The target is a creatininase family protein from Bacillota. The site is a surface of helices and loops where methionine, leucine and phenylalanine side chains lie among polar and acidic ones. All structures and binding outcomes here are computed, and none is measured.

Target sequence: MSNREYLLEQMNWPTIKEKIEAGMDTVIICTASVEQHGHHLSELTDTVIGQEVALRVAEKLGNALVSPVIRPGLSEHHMPMAGSITLRPEIYRGIIEDFVTGYKSHGFKKIIIFSSHGGNFNENEKIVKELKEVHPDIQLSSALSLTRLMELMAQFEKKYGLVEGSCAHGGAMETSVMLHIAPNQVDMDKAKAGYVGPMTEEVLNKLFNQGIVGITEVGIMGDPTKAKAEWGEYFLDLFSDEIVKAVRDEFYFQNA

Starting minibinder, 63 residues: QRRYDLGYFLTYLFRQGYLRFKDTSKSAEAIELFKNVIKKAKREGDKDLAELSQIFLDAAQAR

Folding the sequences together gives this model.
Amino acid sequence: MSNREYLLEQMNWPTIKEKIEAGMDTVIICTASVEQHGHHLSELTDTVIGQEVALRVAEKLGNALVSPVIRPGLSEHHMPMAGSITLRPEIYRGIIEDFVTGYKSHGFKKIIIFSSHGGNFNENEKIVKELKEVHPDIQLSSALSLTRLMELMAQFEKKYGLVEGSCAHGGAMETSVMLHIAPNQVDMDKAKAGYVGPMTEEVLNKLFNQGIVGITEVGIMGDPTKAKAEWGEYFLDLFSDEIVKAVRDEFYFQNA
Amino acid sequence: QRRYDLGYFLTYLFRQGYLRFKDTSKSAEAIELFKNVIKKAKREGDKDLAELSQIFLDAAQAR
């Protein structure tokens, strides 16, 4: 598939105008991160995964175009590891508000905001709830909750016989996806398990009071060592299908 | 200082309660986790999470 068919950032402005006027009036915005993913994954991981998911959602919807991926995101607990960048919440919100306002002004009538980074989900949900009140004349969706993403990760773990906690950050799922879509950004020789286990209150306190360094020296919550590229296709389909279903249901009931 | 992180923290804690809730033999653990989430969510003004957690707490207690 040609990315030029969906990616706004690869089009000139007359092409974008023509596509919107022809009925492609849905835009998909992925929010990602610039953050550490252990020793074996690039800090571009959330961006690469997010763009691939956005492209699959656009193809499945049929009337959607894909925004540039928004990054950095909300990554404070990763800041102890080199290369990670977090935004202040008010700056993060302002970027999203400006994207929504800009795309509305260009004629987009439906705007989907989803995240490939767990730390963005709850703030996106709050931002989209507020923006729905500000922009009642367009349809907005925050797509999936963080709870729903966690359920999809658990489905992945169950499908492949992985233990609880294999996939929380830079683990089996993200590594499998990156092996599938961006193998040159993966160094499996450096793959090493980090914290594998339940997210108890004690673990959560360390994570958010000390950052990820409080629970793992590698920077991983999970075990990437069993990852397989073919597992990545399964998750990409699962995640994109869930976004499509949630968005279609939501937009059907929001009728403008 | 880290208020947006508290939402992320509380969502993970809710998830632990939900995982126990799905296994009726672990209802007591689920009840304790949901009570904890409700207390913290109310303190932080997260009315939606508090309400959701209360629904699951009530369901677990009715078993």

At the start, the binder's first helix supplies most of the interface. Its Y8 lies against target H77, L146 and F208, its F9 against target L204, N205 and F208, and its Y12 against target M150, M199 and L204. From the second helix, binder N36 and K40 make polar contacts with target E201. Each design below makes one edit to the best design so far and is compared with it.

Problem 1. Is Y18K tolerated without loss of predicted affinity?

Solution. No, predicted affinity is lost. Binder Y18, in the first helix, only grazes target E151, yet with lysine there the complex cannot be modelled with confidence. So slight a contact does not explain the loss. The tyrosine stays.

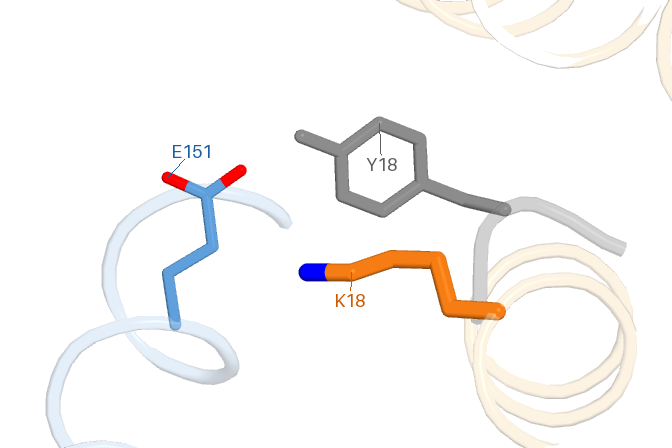
Y18K beside target E151, with the old side chain in gray, the new one in orange and target residues in blue. The close-ups each come from a single predicted structure, whose polar contacts are dashed; some don't hold up in repeat predictions, and the text doesn't count them.

Problem 2. Explain how L19Y changes modelled binding to the target.

Solution. It erodes modelled binding. Binder L19, also in the first helix, just brushes target E164, and the tyrosine variant has no reliable placement on the target. The larger ring may be hard to accommodate, though there are no new contacts to confirm this. Leucine is retained.

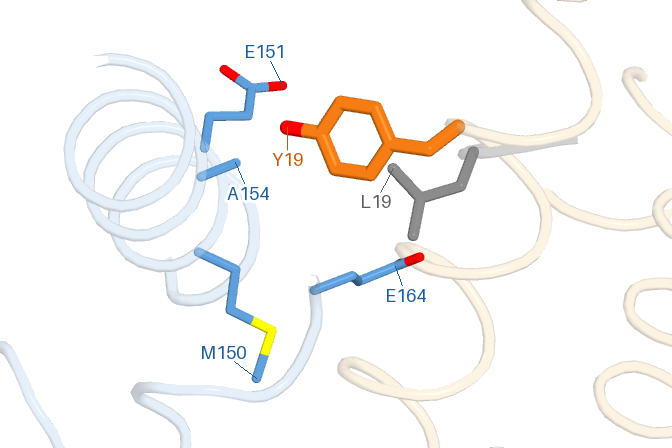
L19Y with target M150, E151, A154 and E164.

Problem 3. Is predicted binding enhanced by the L13F variant?

Solution. No, it is predicted to be diminished. Binder L13, in the first helix, rests against target E201 and L204, while phenylalanine leaves the binding arrangement uncertain. A rigid ring may need more room than this spot offers. The starting design remains the best so far.

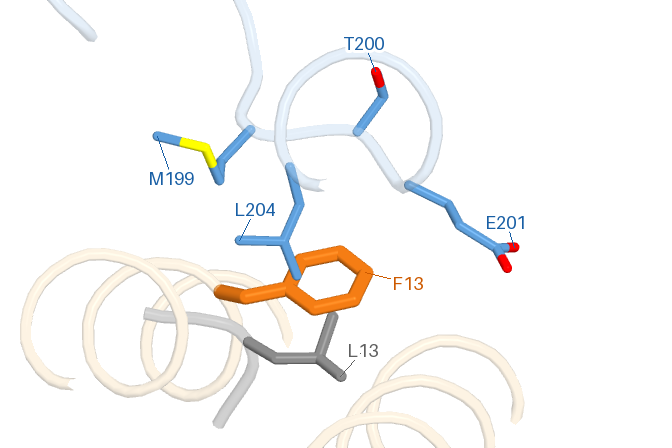
L13F with target M199, T200, E201 and L204.

Problem 4. State whether K40W is favourable or unfavourable for computed binding.

Solution. Favourable, by prediction. Binder K40, in the second helix, forms a salt bridge with target E201. Tryptophan gives up the charge but spreads across target E201, L204, N205 and F208, and covering this partly nonpolar patch plausibly outweighs an exposed ion pair.

The binder also shifts. Its loop residue Y4 leaves target L74 and P89 for H77 and F208, forming a backbone-to-backbone hydrogen bond with the latter, while binder D5 loses contact with target F208. This rearrangement may contribute to the gain. K40W is carried forward.

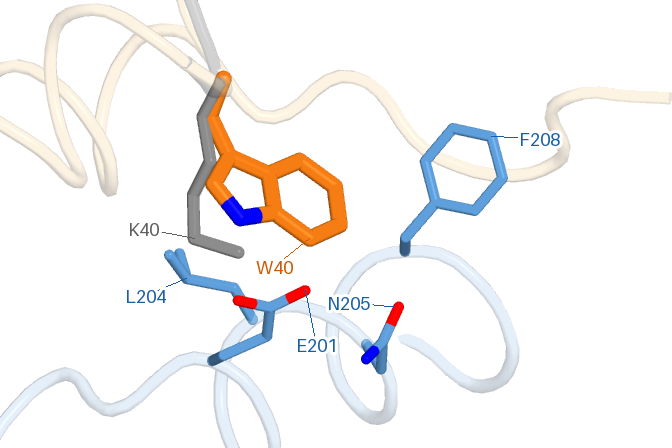
K40W with target E201, L204, N205 and F208, the old binder overlaid on the new pose.

Problem 5. Choose one label for R3K: beneficial, detrimental, or neutral.

Solution. Neutral in the model. Binder R3, in the loop before the first helix, makes only glancing contact with target E76, F208 and N209. Lysine keeps the positive charge and settles against target F208, apparently too small a difference to matter. The edit is not kept.

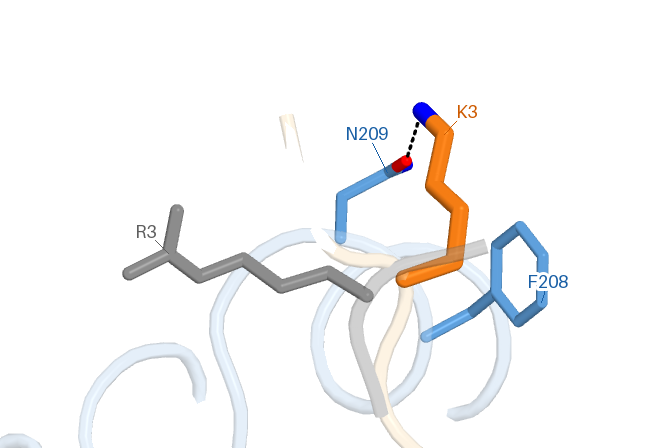
R3K with target F208 and N209.

Problem 6. Is R15F tolerated without loss of predicted affinity?

Solution. Yes, and predicted affinity even improves greatly. In the best design so far, binder R15 in the first helix lies against target M150 and forms a salt bridge with target E157. Phenylalanine loses that bridge but covers target M150, E151 and A154. A flat, nonpolar ring probably suits this helical face better than a flexible, charged arginine, since it can bury methionine, alanine and the carbon stem of glutamate. Binder T11 also regains its hydrogen bond to target N122. R15F is carried forward with K40W.

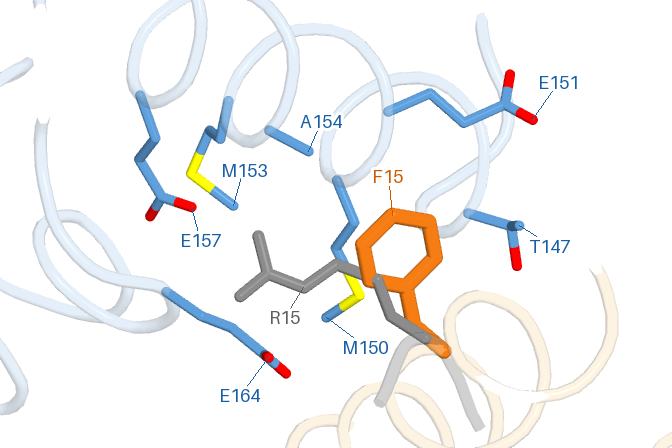
R15F with target T147, M150, E151, M153, A154, E157 and E164.

Problem 7. Explain briefly how R2K changes modelled binding.

Solution. It leaves modelled binding about as it is. Binder R2, in the opening loop, forms a salt bridge with target E76. Lysine preserves the bridge and also lies against that glutamate, so one cation seems to stand in for another. Arginine stays.

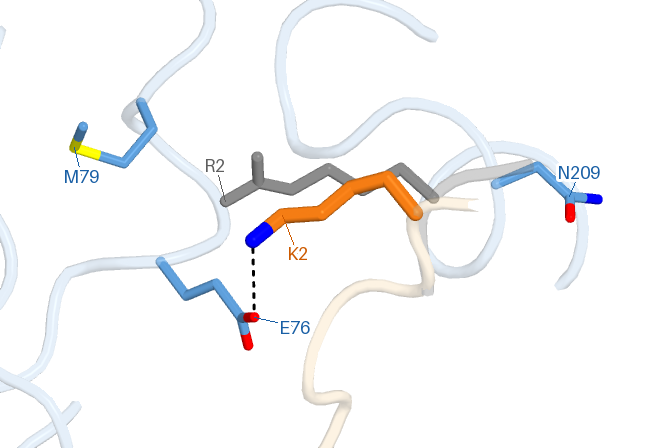
R2K with target E76, M79 and N209.

Problem 8. Is predicted binding enhanced by the R2H variant?

Solution. No, the prediction is essentially unaltered. Histidine, shorter and mostly uncharged, loses the bridge to target E76 and only skims target F208 and N209. Binder L19 also loses its contact with target E164. Neither interaction appears to be worth much, perhaps because water readily takes their place. The edit is set aside.

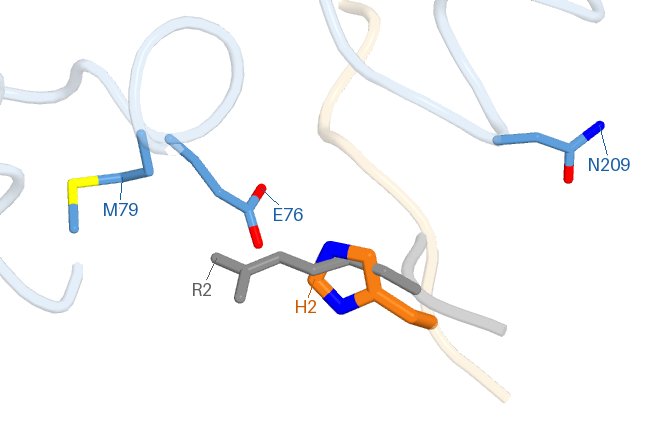
R2H with target E76, M79 and N209.

Problem 9. State whether R3T is favourable or unfavourable for computed binding.

Solution. Neither; it looks neutral in the computation. Binder R3 now rests on target F208, and the smaller, uncharged threonine does the same, which suggests that this contact needs neither length nor charge. Binder L19 again parts from target E164. The best design so far is unchanged.

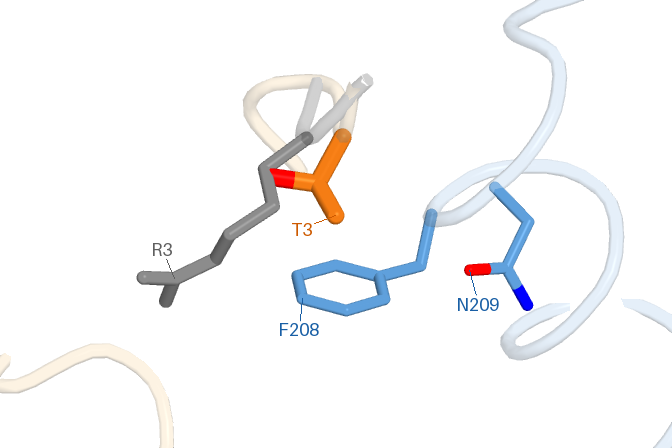
R3T with target F208 and N209.

Problem 10. Choose one label for F9P: beneficial, detrimental, or neutral.

Solution. Detrimental to predicted binding. Binder F9, in the first helix, has changed partners since the start and sits among target H77, M199, L207 and M221. Of these, proline reaches only L207. Binder Y4 also loses target P80, and binder Y12 loses target A168 and M221. Proline probably leaves this largely hydrophobic pocket underfilled and, lacking a backbone amide hydrogen, may also disturb the helix. Phenylalanine stays.

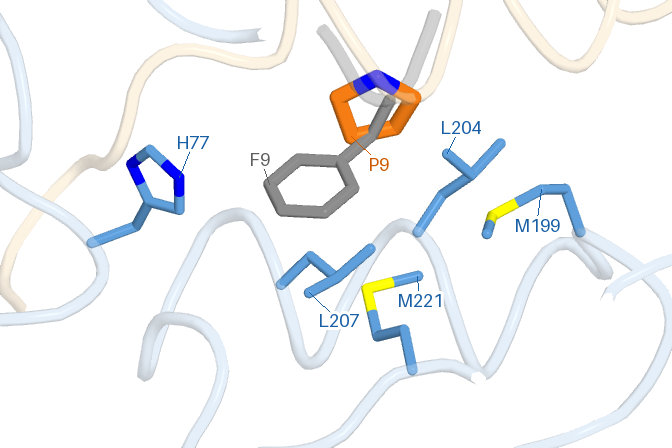
F9P with target H77, M199, L204, L207 and M221.

Problem 11. With R15F now in place, is R3K tolerated without loss of predicted affinity?

Solution. Yes, it is tolerated with predicted affinity about unchanged. Arginine and lysine at this binder position both lean on target F208, so the swap seems to offer nothing new, as in the earlier background. It is not adopted.

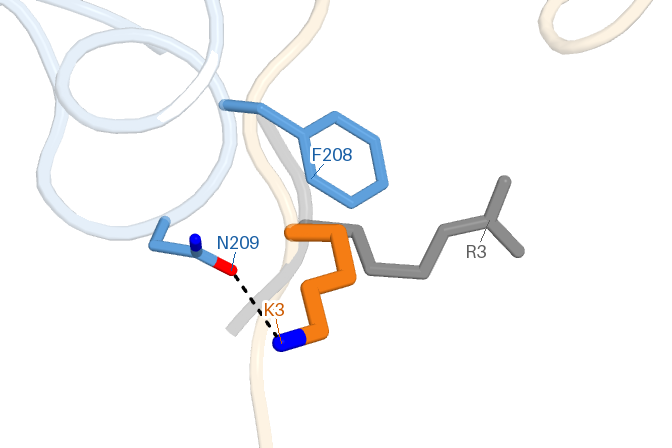
R3K beside target F208 and N209.

Problem 12. Explain how F9M changes modelled binding.

Solution. It erodes modelled binding. Methionine keeps the contacts of binder F9 with target M199, L207 and M221 but misses target H77. Binder L19 loses target E164 too, though neutral edits share that loss. Because methionine is both nonpolar and comfortable in a helix, the result suggests that the pocket prefers the shape of an aromatic ring and its reach to the histidine. Phenylalanine is again retained.

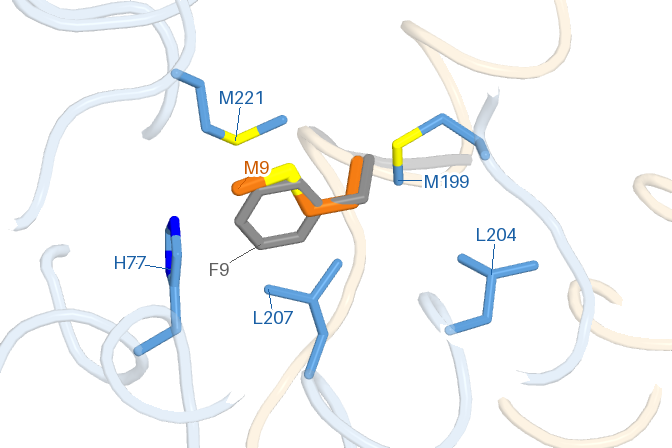
F9M with target H77, M199, L204, L207 and M221.

Problem 13. Is predicted binding enhanced by the G7T variant?

Solution. No, predicted binding is essentially unaltered. Binder G7, early in the first helix, scarcely meets target N122, whereas threonine has a side chain to lay against it. Binder R2 gains packing against target E76, and binder L19 loses target E164. These changes may be minor or may cancel out. Glycine stays.

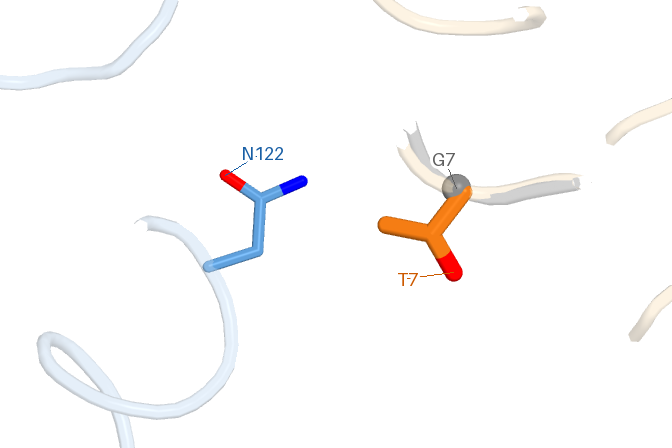
G7T with target N122.

Problem 14. State whether R3Y is favourable or unfavourable for computed binding.

Solution. Neither; it is predicted to be neutral. Tyrosine contacts target F208 just as binder R3 does and finds no further partner. An aromatic ring evidently brings no automatic reward in this part of the loop. The edit is not kept.

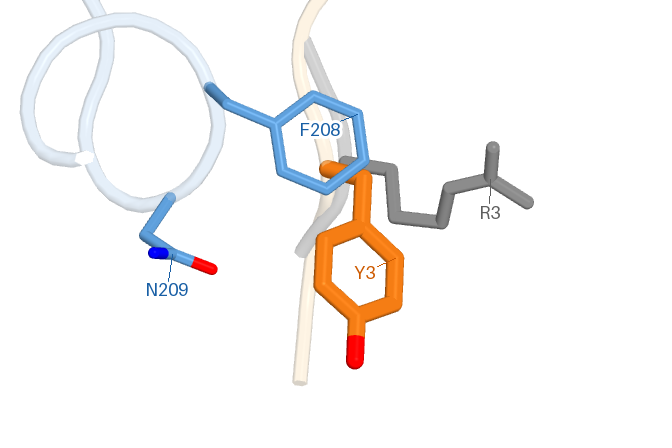
R3Y with target F208 and N209.

Problem 15. Choose one label for R2N: beneficial, detrimental, or neutral.

Solution. Neutral, as modelled. The salt bridge from binder R2 to target E76 disappears, and asparagine finds no lasting contact with the target. Binder L19 also lets go of target E164. As with histidine, the result implies that the bridge is dispensable. The best design so far stands.

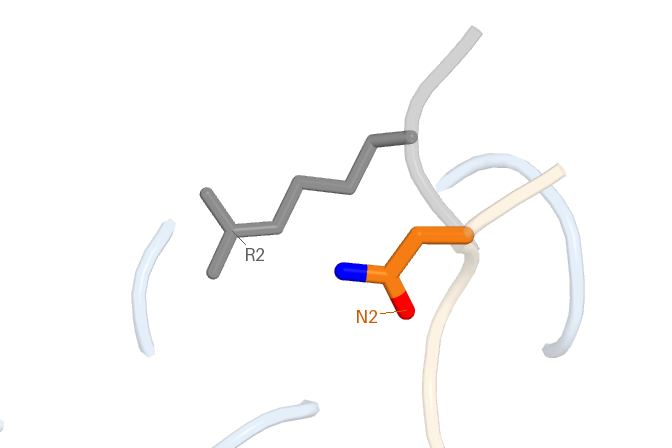
R2N, the old binder overlaid on the new pose, with no target residue near enough to be drawn.

Problem 16. Is F15Y tolerated without loss of predicted affinity?

Solution. No, predicted affinity falls. Tyrosine keeps the contacts of binder F15 with target M150 and E151 but loses target A154. Elsewhere, binder T11, Y12 and L19 lose their packing against target M150, M221 and E164, respectively. The added hydroxyl may be too bulky or too polar for this patch, displacing the ring and loosening the helix's fit. Phenylalanine stays.

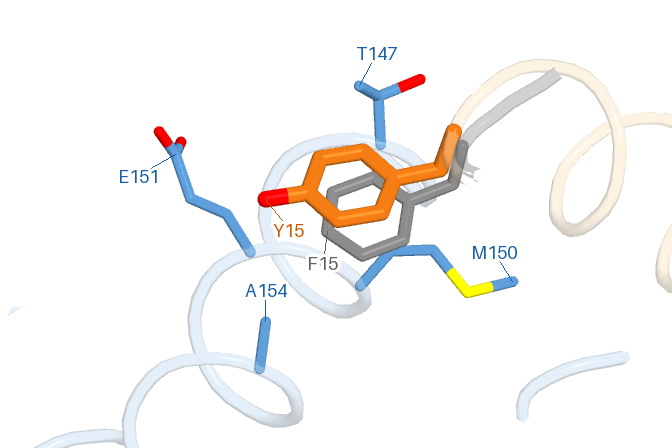
F15Y with target T147, M150, E151 and A154.

Problem 17. Explain briefly how L13A changes modelled binding.

Solution. It boosts modelled binding. Binder L13 now lies against target M199, and alanine keeps that contact with only a methyl group. In the second helix, binder N36 gains a hydrogen bond to the backbone of target M199, and binder K39 comes to rest against target E201. The smaller side chain plausibly lets that helix approach more closely. This reading also fits the poorer result with phenylalanine here, although that came before the binder shifted. L13A is kept.

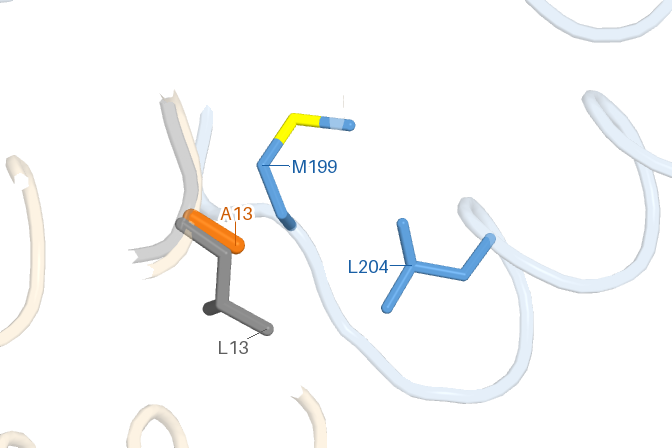
L13A with target M199 and L204.

The best design overall is L13A+R15F+K40W. It is predicted to bind far better than the start, and its interface is modelled with confidence.

Final sequence: QRRYDLGYFLTYAFFQGYLRFKDTSKSAEAIELFKNVIKWAKREGDKDLAELSQIFLDAAQAR

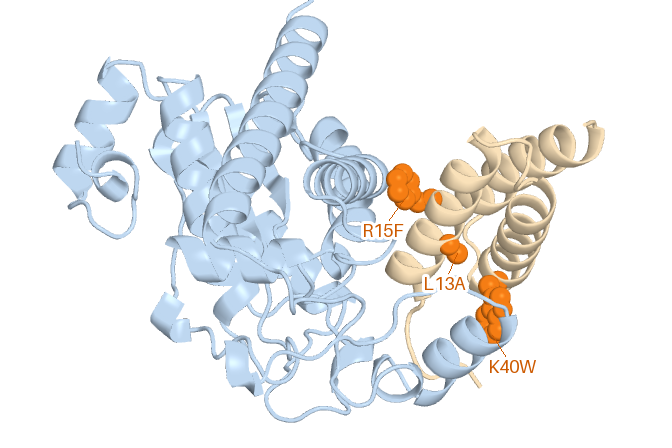
The whole final complex, with the target in pale blue, the binder in pale orange and the side chains that differ from the start as orange spheres.

The predictions favour a binder that lays aromatic side chains on this target's nonpolar patches. Binder position 9 prefers phenylalanine against target H77, L207 and M221. Position 15 prefers phenylalanine over target M150, E151 and A154, and position 40 prefers tryptophan across target E201, L204, N205 and F208. At both 15 and 40, a ring outperforms a residue that makes a salt bridge. Binder position 13 does best with a small alanine beside target M199.

Binder Y4, Y8 and Y12 also pack broadly in the final model, while binder T11, Q16 and N36 supply hydrogen bonds and binder R20 and K39 supply salt bridges, though no edit tests these positions. Binder positions 2, 3 and 7 accept the substitutions tried without gain. The predictions argue against proline or methionine at binder position 9, phenylalanine at 13, a ring hydroxyl at 15 and, at least in the starting design, lysine at 18 or tyrosine at 19.